Reading an antibody interface on a ferric uptake regulator

A tyrosine on one of the target's helices sits where the heavy and light chains of an antibody Fv meet, with acidic residues on one side and a proline-rich stretch on the other. The target is a ferric uptake regulation protein from Alphaproteobacteria. Every structure and binding effect here comes from a prediction model, not a laboratory test.

Target sequence: MARTIQTAGTGLPAGVETLLDQAAAVCLARAVRLTEIRRLVLGLVLAADRPLGAYDLLEQIRATRGRPVAPPTVYRALDFLMEQGLIHKIERLSAFAGCRHMLESGHACHGHVHAAQFLICGKCGRVTELDDPHILKALLEVTRARGFSVRQTTIEAEGLCAACA

Starting Fv: VH: EVQLQQSGAELVRPGASVKLSCTTSGFIFFYAFIHWVKQRPEQGLEWIGRLFLLLNSIKYDPKFQGKATITVDTSSNTAYLHLSSLTSEDTAVYYCDGMKQSRGERYWGPGTSVTVSS VL: DIVMTQSPSSLTVTTGEKVTMTCKSSQSFSYDDDSDNDLTWYQQKPGQSPKLLIYWTSNRASGVPDRFTGSGSGTDFTLSISGVQAEDLAVYYCQNLFQLPHTFGAGTKLELK

Predicted structure:
């Protein structure tokens, strides 16, 4: 029995295609499906050098597929990817970045609080993702003392990067 | 909150050129989506073109190619509409409208009146 | 180019009446998942800039009263106002955002008796 293996024909970098295969495996293990459109959206987010918004994605999807996609379809894909912890929303930008740490580790994150820490340059829009355990620990200690059970957290700090200062 | 400010009224002669500005505030400009729209006196709206700054993607209605050019100055958070070879048909109010990535959010500038007369 | 045809060109009604206006595209457009087209409605009051009213065919923008209802599919789109009020005096435009160029309809002017 011969199976056709598709090459990276989407125009995405090969390193991104590897992350997408890992994301598909994570989804399969959770009994959910990384559909063609969900995979494409995730790939574009992972390939970008900056967070992308829904309408940025719509523009790029139109160029990639040759067949248009409705804005609600992109928003539904983004909602799914956030629910799976595969992307993070950056509220100040209304834009999305991929969760590379989870995908690059090759391990599913089970029962752990997802903590995203972002430094946002207000001039150029570049974003630096932090993973500082002291920040997360302090938050969990404070919220736990108040009986609050944190499920997800995002910390966004807007300022100027070294290049724009 | 998002605001769009547009340059003041222009009175110009036929054959001249004009440069209209649209300055945004209240969000990170690099993520701005700017559309330009023409409205002739007592008439409807015409889409000229749009800019997706992050993607450096500019698109025009074919009927405005050669007439209109969209440019940006990121240091001042300003988009420009250049109109060339002006005629009486170019007499209109020119709006910029900014689109945030949030669902359904669009913000219109107050418009710039351009009058082309001899 | 996609042409957006609005009808009627004007309406004269009394407050409290229901009004319906239409917007028809020259080309049919559908998505794989049967999502609504990115068809947008604006309200432009005299002397003002346009204001977003309806996006994605049927979704009211923030702050838009429940009396405004958008619907449609394929080539045929409708804006309805149930119980017209004095502040609804405006010209209403549709815009195609699902295909380039993003053309507007010619508008429907709503007048009150």
């Amino acid at each position: 029995m011969a199976r056709t293996i598709q090459t990276a024909g989407t125009g995405l970098p090969a390193g991104v295609e590897t992350l997408l295969d890992q994301a598909a495996a994570v989804c399969l293990a959770r009994a959910v499906r990384l559909t063609e459109i969900r995979r494409l959206v995730l790939g574009l987010v992972l390939a970008a050098d900056r967070p992308l918004g829904a309408y940025d994605l719509l523009e790029q999807i139109r160029a990639t597929r040759g067949r248009p996609v409705a804005p609600p379809t992109v928003y539904r894909a983004l909602d799914f990817l956030m629910e799976q912890g595969l992307i993070h929303k950056i509220e100040r930008l209304s834009a999305f970045a991929g969760c590379r740490h989870m995908l690059e580790s090759g391990h599913a994150c089970h029962g752990h609080v997802h903590a995203a820490q972002f430094l946002i340059c207000g001039k150029c829009g570049r974003v630096t993702e932090l993973d500082d355990p002291h920040i997360l620990k302090a938050l969990l200690e404070v919220t736990r003392a108040r009986g609050f059970s944190v499920r997800q957290t995002t910390i966004e700090a807007e300022g100027l990067c070294a290049a724009c200062a | 909150e998002v605001q769009l400010q547009q340059s003041g009224a222009e009175l110009v002669r036929p054959g001249a050129s004009v440069k209209l500005s649209c300055t945004t505030s209240g969000f990170i400009f690099f993520y701005a989506f700017i559309h330009w729209v023409k409205q002739r006196p007592e008439q409807g709206l015409e889409w000229i073109g749009r800019l997706f700054l992050l993607l450096n993607s500019i698109k025009y209605d074919p009927k405005f190619q050669g007439k209109a050019t969209i440019t940006v100055d990121t240091s001042s958070n300003t988009a420009y509409l250049h109109l060339s070879s002006l005629t009486s048909e170019d007499t209109a109010v020119y709006y910029c409208d900014g689109m945030k990535q949030s669902r359904g959010e669009r913000y219109w500038g107050p418009g710039t009146s351009v009058t082309v007369s001899s | 180019d996609i042409v957006m045809t609005q009808s009627p060109s004007s309406l004269t009604v009394t407050t409290g009446e229901k009004v319906t206006m239409t917007c028809k595209s020259s080309q049919s457009f559908s998505y794989d998942d049967d999502s609504d087209n990115d068809l947008t409605w604006y309200q432009q009051k005299p002397g003002q800039s346009p204001k977003l009213l309806i996006y994605w065919t049927s979704n009211r923008a923030s702050g838009v009263p429940d009396r405004f209802t958008g619907s449609g599919s394929g080539t045929d789109f409708t804006l309805s106002i149930s119980g017209v009020q004095a502040e609804d005096l405006a010209v209403y435009y549709c815009q195609n955002l699902f295909q380039l160029p993003h053309t507007f309809g010619a508008g429907t002017k709503l007048e009150l008796k």

That tyrosine is Tyr55. Target residues have no prefix, while H: and L: mark the binder's heavy and light chains, each numbered sequentially rather than by an antibody scheme. Each step makes a few swaps in the incumbent, the best design so far, and is judged against it.

Q: Step 1 makes H:Y31V, H:R50L and H:S102V. H:Tyr31, in CDR-H1, hydrogen-bonds to the Pro51 backbone and lies against Pro51, Leu93, Ala95 and Gly125. H:Arg50 forms a salt bridge with Glu59, and H:Ser102 hydrogen-bonds to Ser94. Is predicted binding up, down or flat?

A: Far down, with no reliable pose. All three replacements lack polar groups, so the loss of two hydrogen bonds and a charge pair may be responsible. The starting design stays.

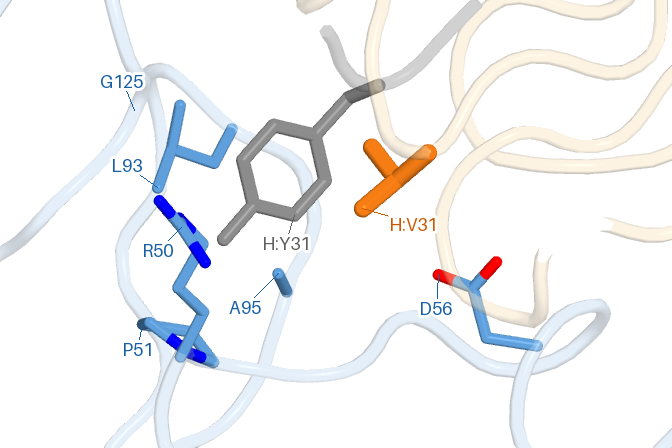
H:Y31V laid onto the earlier pose near Pro51, Leu93 and Ala95, with the old side chain gray, the new one orange and target residues blue. These views use one predicted model apiece and draw its polar contacts as dashes; the discussion ignores those that don't recur across predictions.

Q: Step 2 makes H:Y31G at that same tyrosine and H:L54R in CDR-H2, where the leucine rests against the target's Arg50. How does modelled binding shift, if at all?

A: Sharply downward, and the model cannot place the binder with confidence. Glycine removes the whole ring, and the new arginine may be repelled by Arg50.

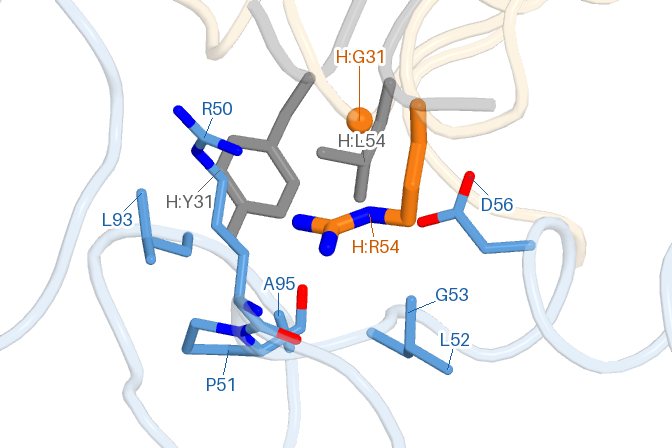
H:L54R and H:Y31G laid onto the earlier pose near Arg50, Pro51 and Leu93.

Q: Step 3 tries H:F33W and L:D33R. H:Phe33 touches Tyr55 and Asp56, while L:Asp33, in CDR-L1, hydrogen-bonds to Thr73 and pairs with Arg76. Keep or toss?

A: Either, as predicted binding is about the same; the incumbent stays. The tryptophan keeps both contacts and adds a hydrogen bond to Asp56, but the arginine finds no steady partner. The H:Tyr31 bond to Pro51 and the L:Asp32 bridge to Arg65 also go, so gains and losses may cancel.

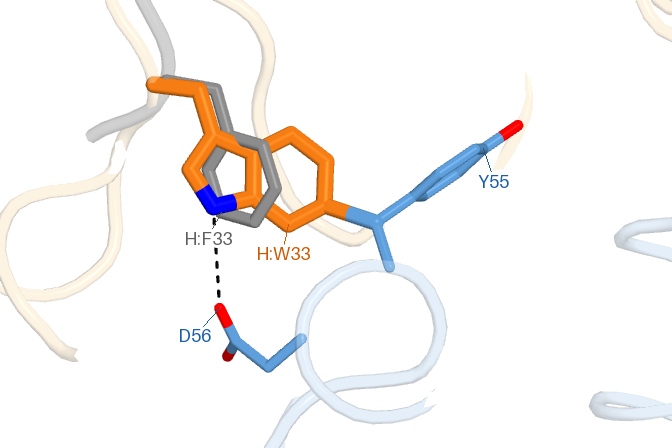
H:F33W beside Tyr55 and Asp56.

Q: Step 4 combines H:L54W, H:L55R and L:W56F. H:Leu54 touches Arg50, and H:Leu55 touches Asp56, Glu59 and Gln60. L:Trp56, in CDR-L2, hydrogen-bonds to Tyr55 and lies against Pro71, Pro72 and Tyr75. Is this a predicted gain of binding?

A: No, it is a large loss, leaving no trustworthy pose. Phenylalanine lacks tryptophan's hydrogen-bond donor and covers less surface, though the other swaps could also be responsible.

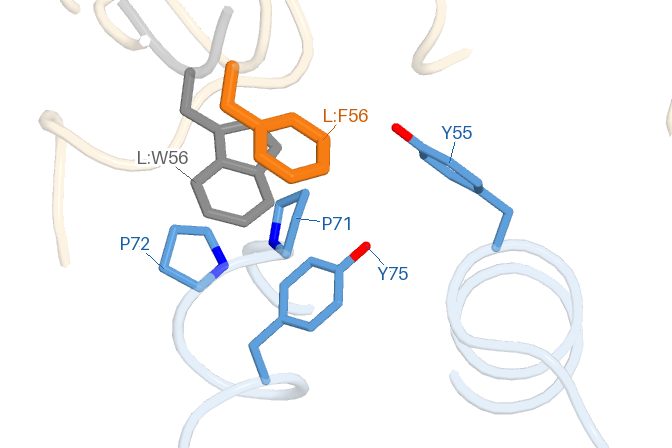
L:W56F among Tyr55, Pro71, Pro72 and Tyr75.

Q: Step 5 makes H:S57D and L:F29I. The serine hydrogen-bonds to Glu59, and the phenylalanine touches Pro68. Does computed binding go up, go down or stay flat?

A: It goes far down, and the pose becomes uncertain. Placing an aspartate next to Glu59 plausibly turns a hydrogen bond into repulsion.

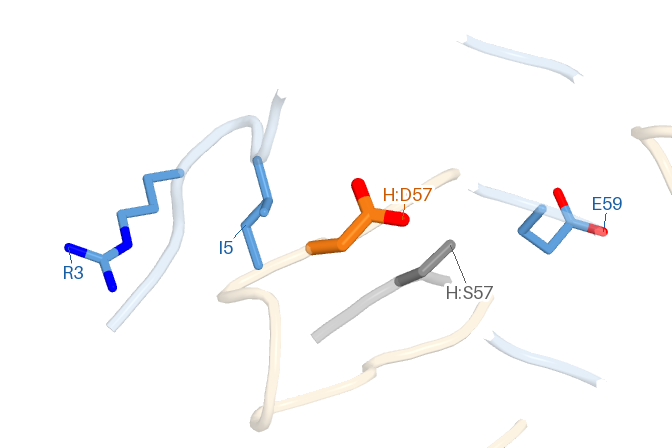
H:S57D with Glu59, Arg3 and Ile5.

Q: Step 6 brings H:R50Y, H:L54N and L:Y31W. H:Arg50 pairs with Glu59, H:Leu54 touches the target's Arg50, and L:Tyr31 lies along Pro68, Val69 and Ala70. Which way, if any, does predicted binding move?

A: Steeply downward, without a dependable pose. As in step 1, the positive charge facing Glu59 is gone, a possible cause that neither step isolates.

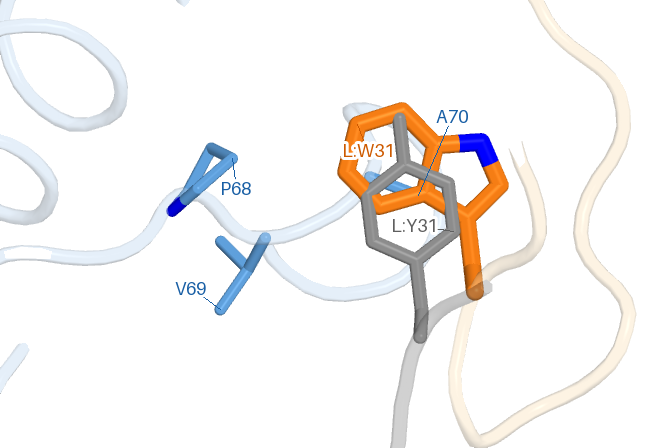
L:Y31W beside Pro68, Val69 and Ala70.

Q: Step 7 makes H:Q101N, H:R103G and L:D32S. H:Gln101, in CDR-H3, hydrogen-bonds to Asp56 and the backbone of Ala54 and Tyr55, and its own backbone bonds to Tyr75. H:Arg103 touches Tyr75 and pairs with Asp79, while L:Asp32 pairs with Arg65 and Arg67. Keep or toss?

A: Toss; modelled binding is much worse and no pose is convincing. Asparagine, one carbon shorter, may not reach glutamine's partners, and the other swaps remove charges and the side chain covering Tyr75.

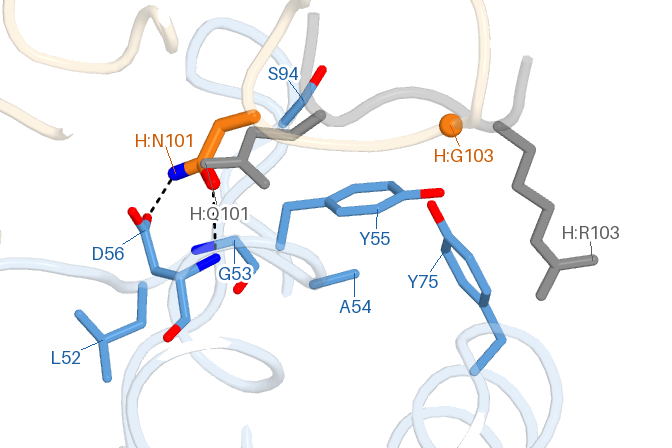
H:Q101N and H:R103G near Ala54, Tyr55, Asp56 and Tyr75.

Q: Step 8 pairs H:F30A with H:R103Y. H:Phe30 lies against the target's Arg50 and Cys124, and H:Arg103 again starts beside Tyr75 and Asp79. Should we expect a gain of binding?

A: No, a heavy loss is predicted, with no settled pose. Alanine probably leaves the phenylalanine's patch uncovered, and tyrosine cannot offset the charge of Asp79.

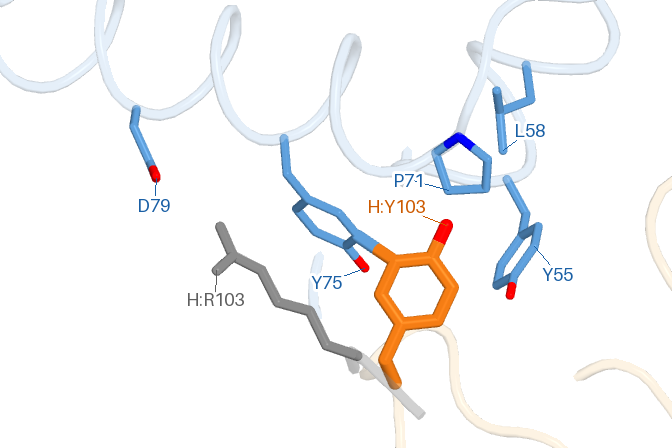
H:R103Y near Tyr75 and Asp79.

Q: Step 9 makes H:M99F and L:F98Y. The methionine touches Tyr55, while the phenylalanine, in CDR-L3, only grazes Arg62. Predicted binding: up, down or flat?

A: Up, and both swaps enter the incumbent. H:Phe99 keeps the Tyr55 contact, perhaps more snugly with a rigid ring. L:Tyr98 takes over Pro68 from L:Phe29 and hydrogen-bonds to Arg62, though through its backbone rather than its new hydroxyl. H:Gln101 also gains a bond to the Asp56 backbone. Neither swap can claim the credit alone.

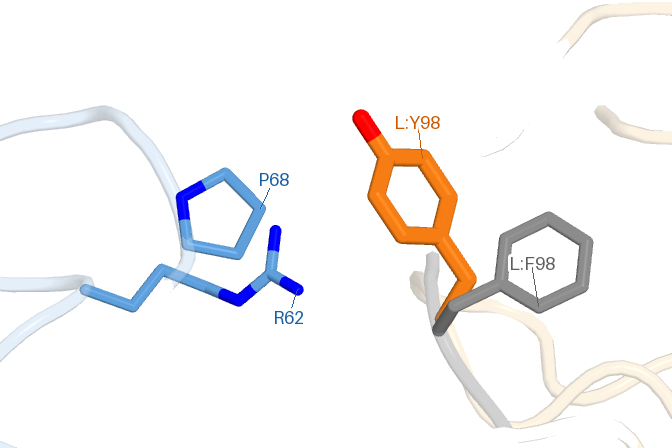
L:F98Y with Arg62 and Pro68.

Q: Step 10 makes H:Y31N and L:Y31V. The heavy-chain tyrosine bonds to Pro51 and sits against Leu93 and Ala95; the light-chain one lines Pro68 through Ala70. How does computed binding respond?

A: It falls a long way, and the binder has no clear placement. Every smaller residue tried at H:Tyr31 has come with a large loss, suggesting that the ring matters, although it never changes alone.

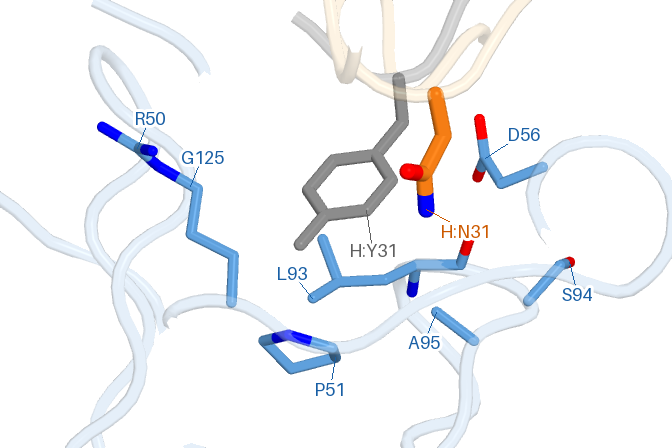
H:Y31N laid onto the earlier pose near Pro51, Leu93 and Ala95.

Q: Step 11 tries H:L55S and L:D38L. The leucine meets Asp56, Glu59 and Gln60, and the aspartate touches Pro71. Keep or toss?

A: Toss; predicted binding drops greatly and the pose is unreliable. Serine may be too short to reach the helix, and leucine may disturb a polar spot in the light chain, but both are guesses.

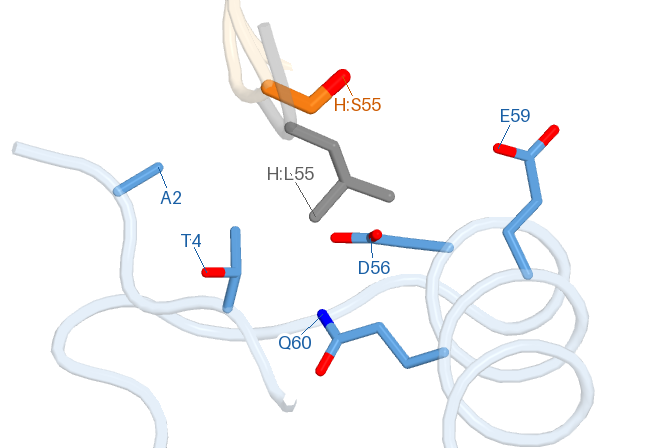
H:L55S near Asp56, Glu59 and Gln60.

Q: Step 12 makes H:F30Q and H:F52W. H:Phe30 covers the target's Arg50 and Cys124, and H:Phe52, in CDR-H2, touches Glu59. Does the model call this a gain of binding?

A: No, a severe loss, with no credible pose. As in step 8, H:Phe30 loses its ring, and tryptophan may also be too bulky beside the helix.

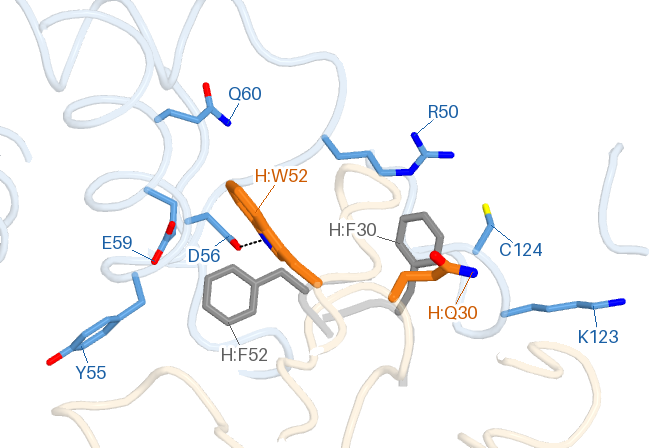
H:F30Q and H:F52W with Arg50, Asp56, Glu59 and Cys124.

Q: Step 13 combines H:F52Y, L:N37S and L:Q99K. H:Phe52 touches Glu59, L:Asn37 has no steady target contact, and L:Gln99 just brushes Arg62. Is modelled binding up, down or flat?

A: Up, and all three carry forward. H:Tyr52 now rests against Asp56 and hydrogen-bonds to it, while H:Phe33 and H:Leu55 ease away from that residue. A hydroxyl suits a carboxylate, making this the likeliest contributor. Neither new light-chain residue holds the target, but they may act indirectly, since L:Ser35 gains contact with Pro72 and L:Asp38 with Tyr55.

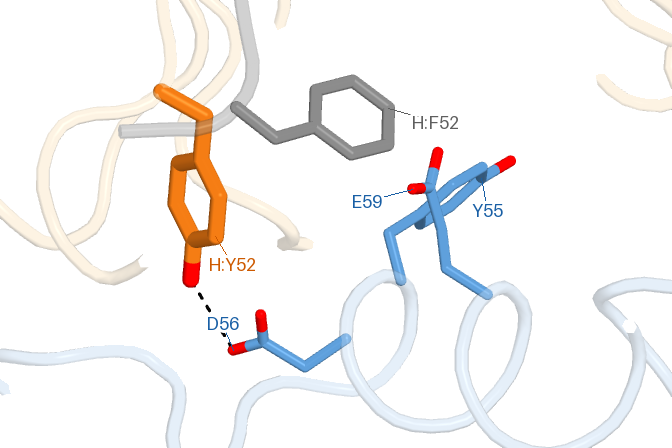
H:F52Y beside Tyr55, Asp56 and Glu59.

Q: Step 14 makes H:S102H and H:R103Y. The serine hydrogen-bonds to Ser94, and the arginine touches Tyr75 and pairs with Asp79. What shift in binding is predicted?

A: A downward one. The histidine only skims Tyr75 and Ser94, and the tyrosine keeps Tyr75 but loses Asp79. L:Asp38 also slips off Tyr55. Two bulky rings may fit this stretch of CDR-H3 poorly.

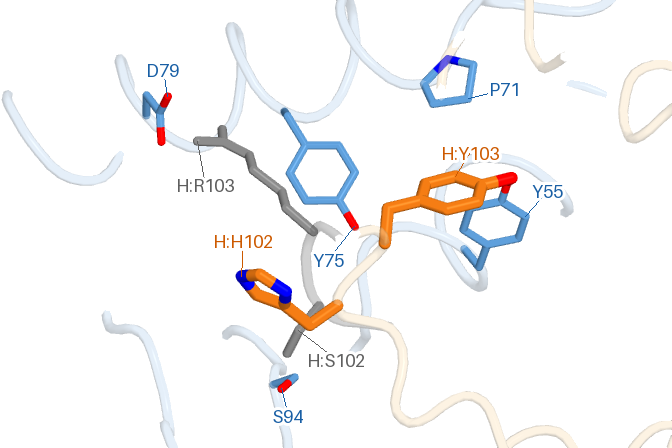
H:R103Y and H:S102H near Tyr75, Asp79 and Ser94.

Q: Step 15 tries L:Y31W and L:S35N. The tyrosine spans Pro68, Val69 and Ala70, while the serine touches Pro72 and hydrogen-bonds to Thr73 and Arg76. Keep or toss?

A: Toss; computed binding is far worse. The tryptophan retains only Pro68, and the asparagine has no lasting contact, although L:Asp36 picks up Pro72. CDR-L1 seems to fit too closely here for larger side chains.

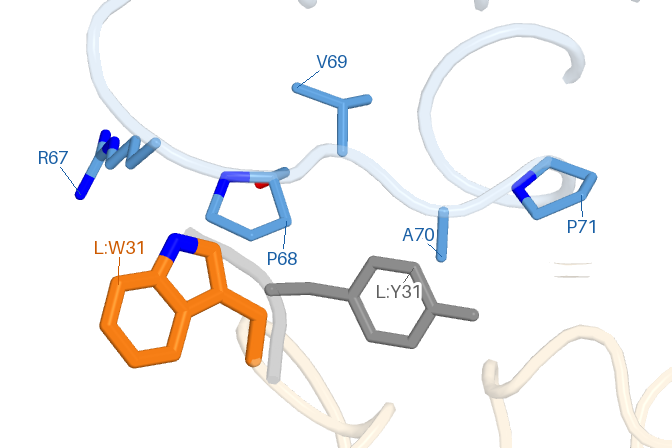
L:Y31W along Pro68, Val69 and Ala70.

Q: Step 16 makes H:L55R and H:R103K. H:Leu55 by now only grazes Asp56, and H:Arg103 still meets Tyr75 and Asp79. Is this predicted to gain binding?

A: Yes, and both swaps are kept. H:Arg55 forms a salt bridge with Asp56 and a hydrogen bond with Gln60, as befits a long cation facing an acidic helix. H:Lys103 keeps Tyr75 without bridging to Asp79, so that bridge appears dispensable. H:L55R also featured in step 4, whose loss therefore probably stems from its companion swaps or the earlier background.

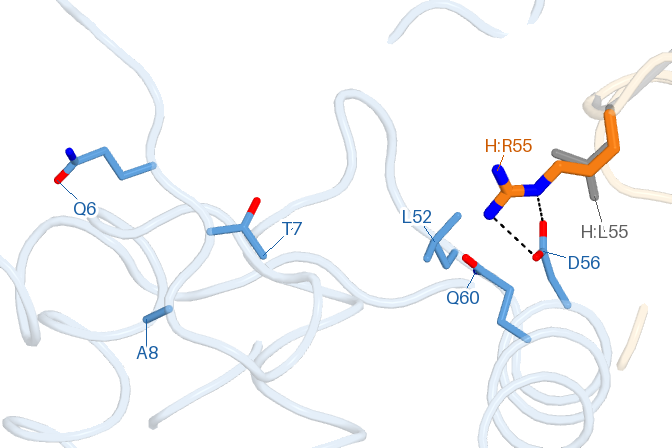
H:L55R near Asp56 and Gln60.

The best design overall carries H:F52Y, H:L55R, H:M99F, H:R103K, L:N37S, L:F98Y and L:Q99K. It is predicted to bind far better than the start, with a confidently modelled interface.

Final Fv: VH: EVQLQQSGAELVRPGASVKLSCTTSGFIFFYAFIHWVKQRPEQGLEWIGRLYLLRNSIKYDPKFQGKATITVDTSSNTAYLHLSSLTSEDTAVYYCDGFKQSKGERYWGPGTSVTVSS VL: DIVMTQSPSSLTVTTGEKVTMTCKSSQSFSYDDDSDSDLTWYQQKPGQSPKLLIYWTSNRASGVPDRFTGSGSGTDFTLSISGVQAEDLAVYYCQNLYKLPHTFGAGTKLELK

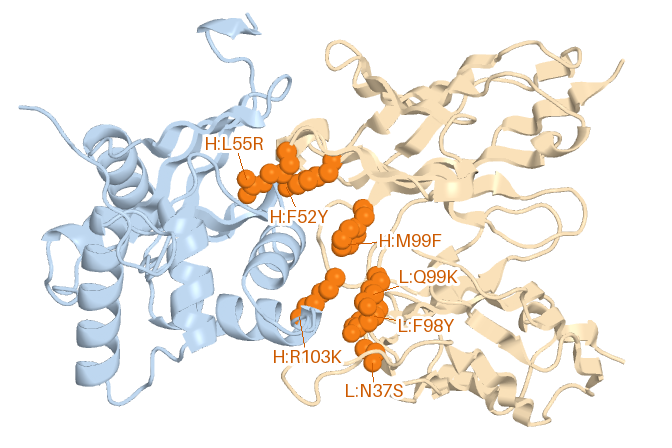
The final complex, with the target pale blue, the binder pale orange and side chains that differ from the start as orange spheres.

What does this target want? Since swaps always come in groups, single-position preferences are inferences. The predictions favor aromatic rings around Tyr55, from H:Phe33, H:Phe99 and L:Trp56, with H:Gln101 bonding to the nearby backbone. On the face formed by Asp56, Glu59 and Gln60, they favor cations and hydrogen-bond donors: H:Arg50, H:Tyr52 and H:Arg55.

Toward Pro51, Leu93 and Cys124, they favor the rings of H:Tyr31 and H:Phe30, with H:Leu54 against the target's Arg50. Along Pro68 to Arg76, they favor L:Tyr31 and L:Tyr98 on the loop and small polar residues such as L:Ser35 at the helix. Ser94 suits the compact H:Ser102, and Tyr75 a long, flexible side chain such as H:Lys103.

The predictions argue against shrinking the CDR-H1 aromatics, putting an acid beside Glu59 or a cation beside the target's Arg50, and adding bulk at L:Tyr31, L:Ser35 or H:Ser102.